# Antibody Fv substitutions against a SpoIIAA-like protein from Pontibacter

Target: MVPEAPDYIVIKIKEEDKLLSNVWQRSVTSEEYRAGLSLVKQYLLQHDIHLWLADSRKLANVTFEDQQWLIKKLVPELLTSKLQKIARVMHADVFTYISFEQQMERAYQNHPILAETAQFTSVEAALSWLYLKG

Starting Fv, each chain numbered sequentially: VH: DVQLQESGPSLVKPSQTLSLTCSVTGDSISRSYWSWIRKFPGNRLEYMGFVDNRENTYYNPSLKSRISITRDTSKNQYYLDLNSVTTEDTATYYCANLGLSYWGQGTLVTVSA VL: DIVLTQSPATLSVTPGNSVSLSCRASQSVVSSLHWYQQKSHESPRLLIKYANNLQSGIPSRFSGSGSGTDFTLSINSVETEDFGMYFCQQDFSEDDTFGGGTKLEIK

Structure prediction before any mutation:
Amino acid sequence: MVPEAPDYIVIKIKEEDKLLSNVWQRSVTSEEYRAGLSLVKQYLLQHDIHLWLADSRKLANVTFEDQQWLIKKLVPELLTSKLQKIARVMHADVFTYISFEQQMERAYQNHPILAETAQFTSVEAALSWLYLKG
Amino acid sequence: DVQLQESGPSLVKPSQTLSLTCSVTGDSISRSYWSWIRKFPGNRLEYMGFVDNRENTYYNPSLKSRISITRDTSKNQYYLDLNSVTTEDTATYYCANLGLSYWGQGTLVTVSA
Amino acid sequence: DIVLTQSPATLSVTPGNSVSLSCRASQSVVSSLHWYQQKSHESPRLLIKYANNLQSGIPSRFSGSGSGTDFTLSINSVETEDFGMYFCQQDFSEDDTFGGGTKLEIK
Repeated sequence: MVPEAPDYIVIKIKEEDKLLSNVWQRSVTSEEYRAGLSLVKQYLLQHDIHLWLADSRKLANVTFEDQQWLIKKLVPELLTSKLQKIARVMHADVFTYISFEQQMERAYQNHPILAETAQFTSVEAALSWLYLKG
Repeated sequence: DVQLQESGPSLVKPSQTLSLTCSVTGDSISRSYWSWIRKFPGNRLEYMGFVDNRENTYYNPSLKSRISITRDTSKNQYYLDLNSVTTEDTATYYCANLGLSYWGQGTLVTVSA
Repeated sequence: DIVLTQSPATLSVTPGNSVSLSCRASQSVVSSLHWYQQKSHESPRLLIKYANNLQSGIPSRFSGSGSGTDFTLSINSVETEDFGMYFCQQDFSEDDTFGGGTKLEIK
């Protein structure tokens, strides 16, 4: 299933696997980033999704304010979702000073039910990890 | 089932602090985020803010200097304090979860000399 | 702040007829627009999340549509228990906001 989305993001839902994948198609503005993630959040919550693959290899220039928006507006509802695993795919050349796991831990240190998260440099590695049981 | 119930005074004098309690049953408040909303005479709703699972708070900018939302997990309660009230703060106050799918019954607070 | 403008302010309808309530946002909220019903002396009740997602326990005569800035709540064959206030709410921006409401009343 491929929901309708703006040209800068492709969202795919594989319902039999309870998997949502989003692939950013280019660098985006803050407005596009927040709109695209709002759609991803909507579909994660509307469907029975346990596994989320976020392919962010083409994202650049995500601002500190965008990250704060994500923590404030996206993450809280995800804690009430059925998500079990979140895989983030990033360029091999990109360094992050704070991993997604560390951001989640800082925000939610007293909430142990958070989905397991991991970062990868390839979609194949991310999918292999997402499909591991347990 | 999750249930929320507001409690506190129904009358507050101008310049005082309005203090309300939300008691939650059917779930632990440590697992979710909790909001306060108010409805003015004339049916205008205003989102006031929330407290998260780590006691960080997010407040409506119009209230930011006057509002405090706190919680006590041992009592399964969270609280609203609104300082320096005026008659314009007269409203029905609701507690609710962050997603606004569970609401308390509401408590009318009148600010009057 | 994103301003939500609801129209009409009051809508009079005979039970059995269908109605549409409008909510217009001052800037795009994508699909982060939600609908609530509030009957007299009750707390608000969530009807629809994300423009068109009917919540569990809400009658199928309720439906929502729209995206971006223009949103509609539709009630097919209004029943007597449907009279009351209807509010839209957005949580896309950092500051959640509500519309001014539409009063649905018996004609």

All structures and binding effects here come from computation rather than measurement.

## Mutant 1

The starting Fv is the first template. Its heavy-chain D52 (CDR-H2) has no steady target contact, and light-chain N53 (CDR-L2) rests against target Q46. Would you expect D52->N with N53->Q to push affinity up or down?

Prediction: Sharply down. No reliable pose emerges, so contacts cannot explain why these conservative substitutions fare poorly. The template stays.

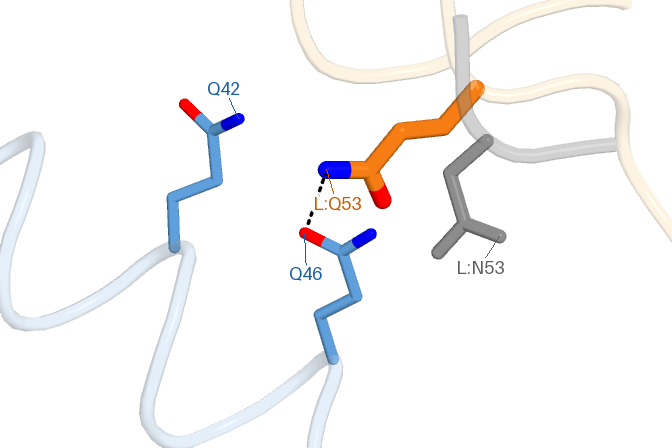
Light-chain N53->Q near target Q42 and Q46, with the old side chain gray, the new one orange and the target blue. Throughout, dashed lines are the polar contacts of just the one model drawn; the description keeps to bonds found in a majority of the models.

## Mutant 2

Heavy-chain R54 (CDR-H2) hydrogen-bonds to the target R106 backbone and packs against R106, Y108 and Q109. Light-chain Y50 (CDR-L2) lies on target K41, Q42 and L45. Is binding preserved with R54->W and Y50->S?

Prediction: No, it is greatly reduced. The model cannot place the antibody confidently. Losing arginine's flexible hydrogen-bond donor or tyrosine's broad ring could each be responsible. The template stays.

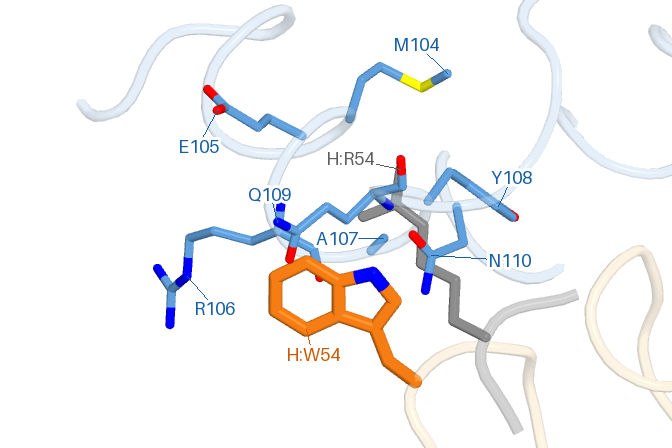
Heavy-chain R54->W beside target M104 through N110.

## Mutant 3

Heavy-chain Y58 (CDR-H2) packs against target K72. Classify Y58->F as affinity-enhancing, affinity-reducing or neutral.

Prediction: Affinity-enhancing. The ring still meets K72, while heavy-chain R54 trades target Q109 for P112. Packing against lysine's hydrocarbon stem probably needs only the ring, and dropping the hydroxyl may lower the cost of shedding water. This mutant becomes the template.

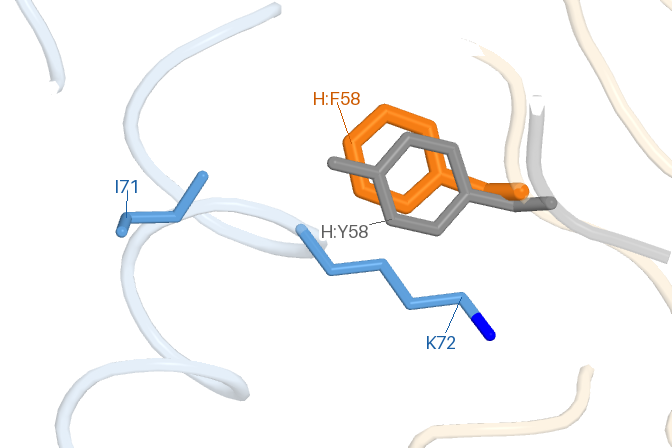
Heavy-chain Y58->F near target I71 and K72.

## Mutant 4

Heavy-chain D52 lacks a steady contact, while light-chain S93 (CDR-L3) makes a backbone hydrogen bond to target K73. Imagine changing only D52->I and S93->L. How would affinity compare?

Prediction: Much lower than the template's. The pose shifts, with I52 reaching target P76 and Y108, and L93 meeting target R34 instead of bonding to K73. Other contacts form, but light-chain S31 loses its hydrogen bond to target Q42. Leucine may be too bulky at 93, although neither substitution is tested alone. The template stays.

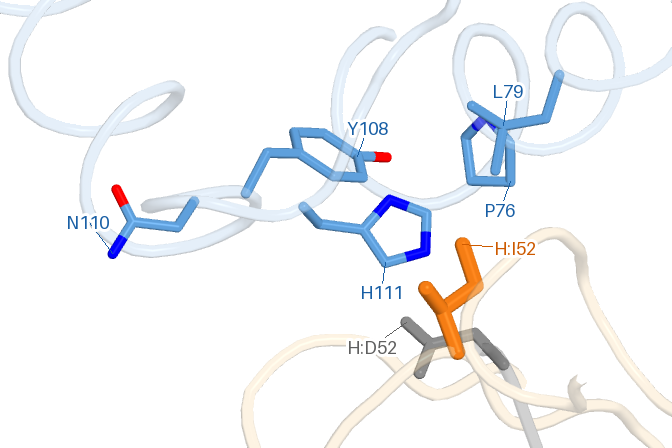
Heavy-chain D52->I among target P76, L79, Y108, N110 and H111.

## Mutant 5

Light-chain S31 (CDR-L1) hydrogen-bonds to target Q42, and light-chain E94 (CDR-L3) makes a backbone hydrogen bond to target K72. In your view, do S31->R and E94->S move affinity up or down?

Prediction: Far down. There is no dependable pose. Both substitutions make the antibody more positive, which may suit a surface bearing K72 and K73 poorly. The template stays.

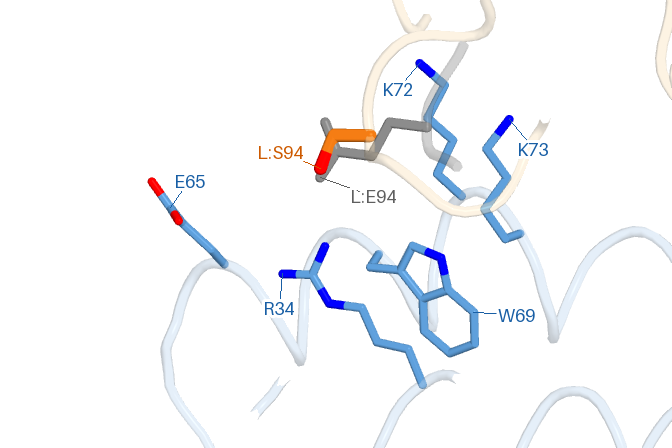
Light-chain E94->S near target R34, E65, W69, K72 and K73.

## Mutant 6

Heavy-chain S32 (CDR-H1) grazes target T80. Light-chain F92 (CDR-L3) packs against target R34, A35, S38 and W69, with a backbone hydrogen bond to W69. Does binding survive S32->A with F92->I?

Prediction: No, it falls steeply. The placement becomes uncertain. The lost ring is the likelier cause, since branched isoleucine may not cover the same helical surface. The template stays.

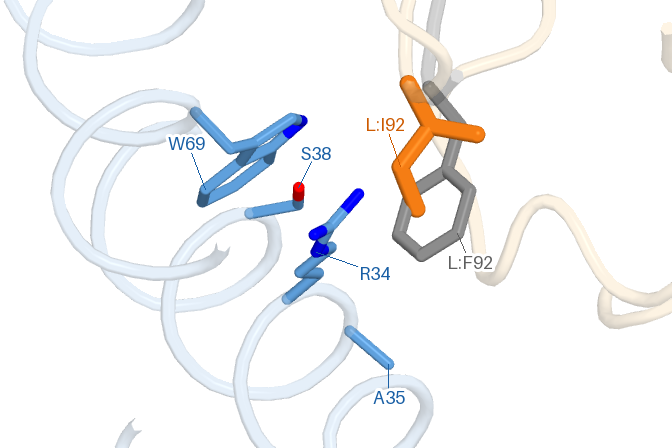
Light-chain F92->I beside target R34, A35, S38 and W69.

## Mutant 7

Heavy-chain Y33 (CDR-H1) rests on target P76, and heavy-chain D52 has no steady partner. Classify Y33->F with D52->L as enhancing, reducing or neutral for affinity.

Prediction: Affinity-enhancing. F33 packs against target P76, L79, T80 and H111, and L52 meets target Y108, though heavy-chain R54 leaves target P112. Removing a hydroxyl and a charge plausibly suits this largely nonpolar patch, but the credit belongs to the pair. Both enter the template.

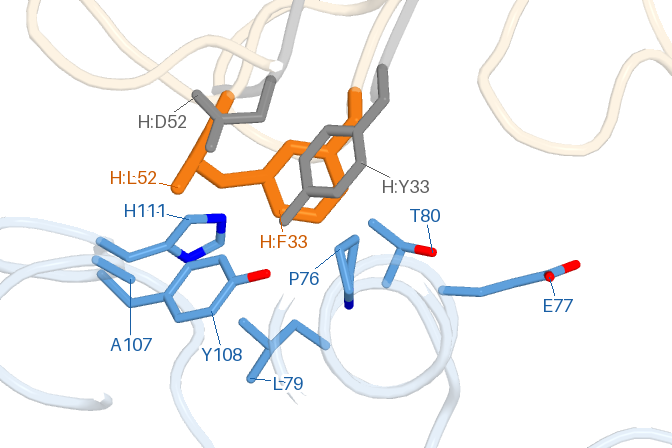
Heavy-chain Y33->F and D52->L near target P76, L79, T80, Y108 and H111.

## Mutant 8

Light-chain F92 covers target R34, A35, S38 and W69, and the light-chain E94 backbone bonds to target K72. Picture the template with F92->L and E94->D. How would affinity compare?

Prediction: Much lower. L92 keeps the backbone bond to W69 but loses the packing. D94 forms a salt bridge with R34 and moves its backbone bond to target K73. Heavy-chain F33 and F58 also lose contacts. Together with mutant 6, this suggests that position 92 needs its ring. The template stays.

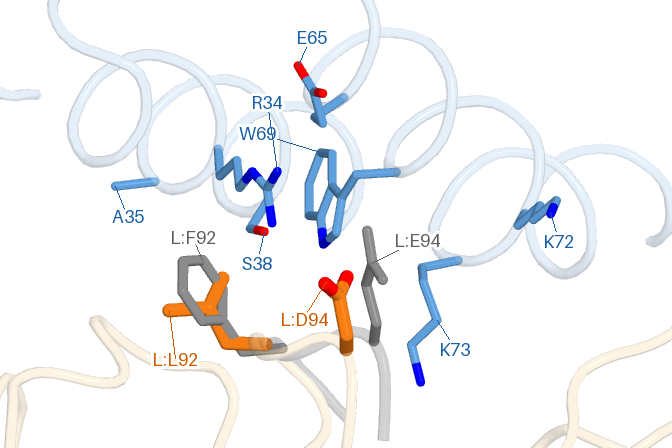
Light-chain F92->L and E94->D near target R34, A35, S38, W69, K72 and K73.

## Mutant 9

Heavy-chain L52 packs against target Y108, and heavy-chain F58 against target K72. Do you think L52->R with F58->K raises or lowers affinity?

Prediction: It lowers it greatly. No convincing pose is found. Arginine would bring charge into a nonpolar patch, and lysine would face another lysine, so either could be costly. The template stays.

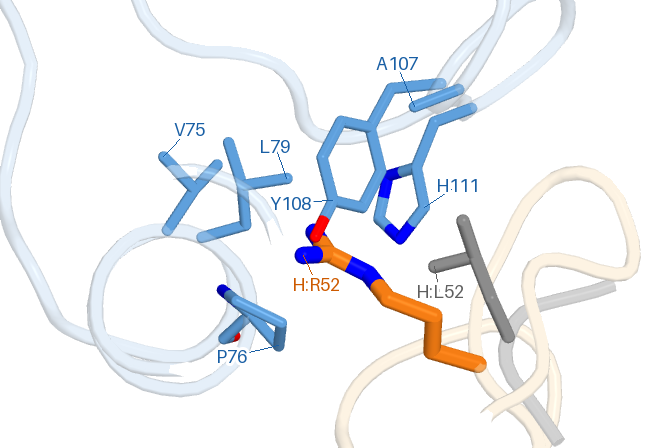
Heavy-chain L52->R, laid onto the template's pose, near target V75, P76, L79 and Y108.

## Mutant 10

Light-chain V30 (CDR-L1) sits against target A35 and L39. Is binding preserved with V30->I?

Prediction: No, it is reduced. I30 touches the same residues, but light-chain S31 loses its bond to target Q42 and light-chain F92 loses A35. The extra carbon may nudge neighboring residues off the helix. The template stays.

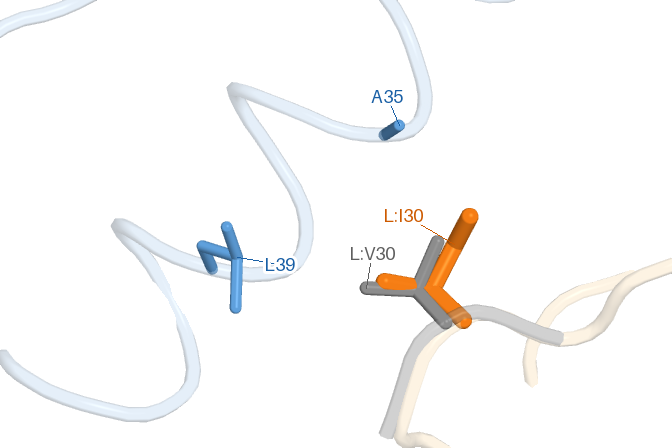
Light-chain V30->I beside target A35 and L39.

## Mutant 11

Light-chain N53 now only brushes target Q46, and light-chain S93 bonds through its backbone to target K73. Classify N53->S with S93->A as affinity-enhancing, affinity-reducing or neutral.

Prediction: Affinity-enhancing. Both positions keep their contacts, while light-chain S32 gains a hydrogen bond to target S38 and light-chain Y50 packs against Q46. Smaller side chains may let the loops settle closer, consistent with the larger ones in mutants 1 and 4 faring poorly. Their separate effects are unknown, and both join the template.

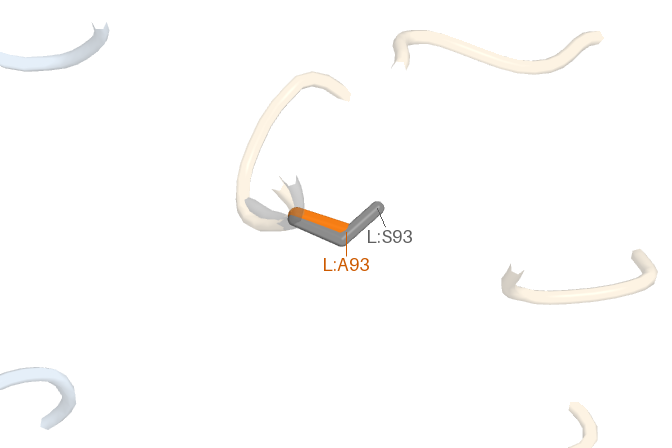
Light-chain S93->A, with no target residue close enough to be drawn.

## Mutant 12

Heavy-chain S32 skims target T80, and light-chain Y50 lies against target Q42 and Q46. Suppose only S32->M and Y50->Q are made. How would affinity compare with the template's?

Prediction: Far lower. M32 only grazes target T80 and H111, and Q50 retains just Q42. Nearby contacts reshuffle, and light-chain S32 loses its bond to target S38. As in mutant 2, the missing tyrosine ring is a plausible cause, though never isolated. The template stays.

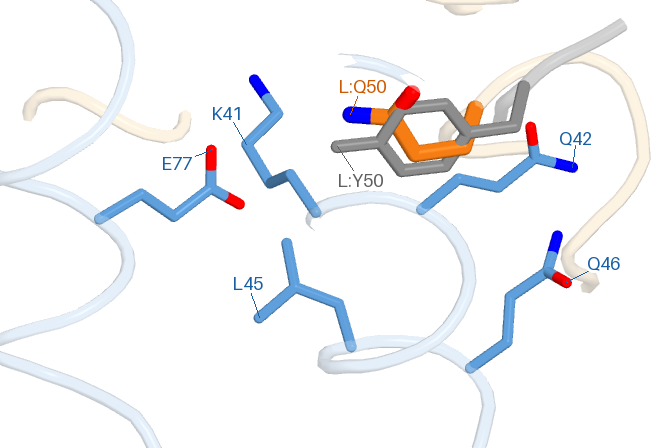
Light-chain Y50->Q near target K41, Q42, L45, Q46 and E77.

## Mutant 13

Heavy-chain E55 (CDR-H2) makes glancing contact with target Q109. Would you say E55->R sends affinity up or down?

Prediction: Neither direction, it seems. R55 is equally peripheral, which probably explains why charge reversal is tolerated. Heavy-chain N56 loses its packing on target A107, and light-chain K49 (framework) loses its salt bridge to target E77. The template stays.

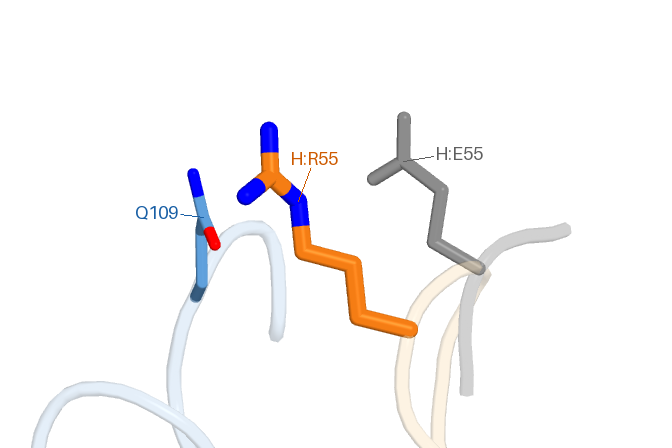
Heavy-chain E55->R near target Q109, with the template laid onto the mutant's pose.

## Mutant 14

Heavy-chain F50 (CDR-H2) packs against target P76. Is binding preserved with F50->L?

Prediction: Yes, essentially preserved. L50 has no steady contact, and the bridge from light-chain K49 to target E77 disappears. Other heavy-chain residues may cover P76 well enough without this ring. The template stays.

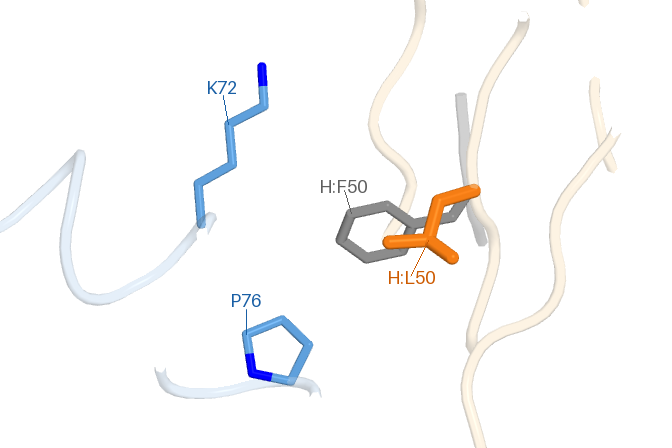
Heavy-chain F50->L near target K72 and P76.

## Mutant 15

Heavy-chain G99 (CDR-H3) lies just within reach of target E77. Classify G99->S as affinity-enhancing, affinity-reducing or neutral.

Prediction: Neutral. S99 also only grazes E77, suggesting room for a small side chain with little to gain. Light-chain K49 again loses its salt bridge. The template stays.

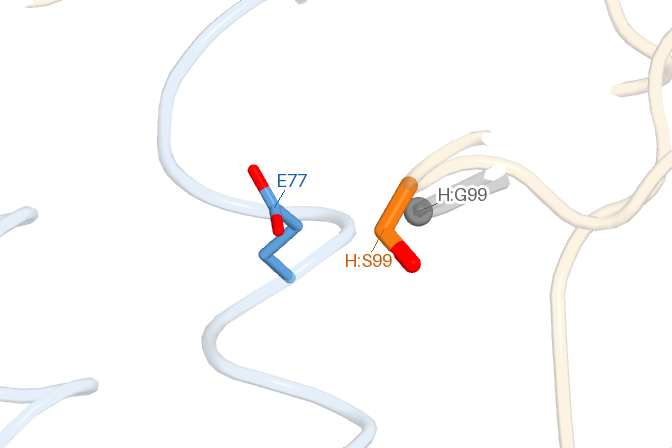
Heavy-chain G99->S near target E77.

## The resulting design

Mutant 11 is the best overall, with a confidently modelled interface and far better predicted binding than the starting Fv. It carries heavy-chain Y33->F, D52->L and Y58->F, plus light-chain N53->S and S93->A.

Final Fv: VH: DVQLQESGPSLVKPSQTLSLTCSVTGDSISRSFWSWIRKFPGNRLEYMGFVLNRENTFYNPSLKSRISITRDTSKNQYYLDLNSVTTEDTATYYCANLGLSYWGQGTLVTVSA VL: DIVLTQSPATLSVTPGNSVSLSCRASQSVVSSLHWYQQKSHESPRLLIKYANSLQSGIPSRFSGSGSGTDFTLSINSVETEDFGMYFCQQDFAEDDTFGGGTKLEIK

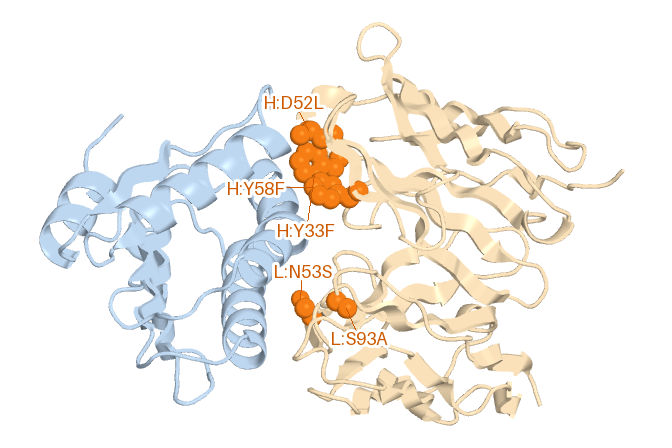
The final complex, with the target pale blue, the antibody pale orange and the substituted side chains as orange spheres.

## What this target wants

The predictions favor nonpolar heavy-chain side chains around target P76, L79, Y108 and H111, supplied by F33, L52 and L98. Heavy-chain F58 suits target K72, and its gain is the only one traced to a single substitution.

On the light chain, they favor aromatic rings at 92, against target R34, A35, S38 and W69, and at 50, against target Q42 and Q46. Small residues fit best elsewhere: V30 on target A35 and L39, S31 and S32 hydrogen-bonding to target Q42 and S38, and the pair S53 and A93. CDR-L3 holds target K72 and K73 through backbone hydrogen bonds and salt bridges from D95 and D96.

The predictions discourage removing those light-chain rings, enlarging light-chain 30 or 93, and adding positive charge at heavy-chain 52 and 58 or near the target's lysines. Apart from position 30, these warnings rest on paired substitutions. Heavy-chain 50, 55 and 99 tolerate the changes tried, and the salt bridge from light-chain K49 to target E77 appears dispensable.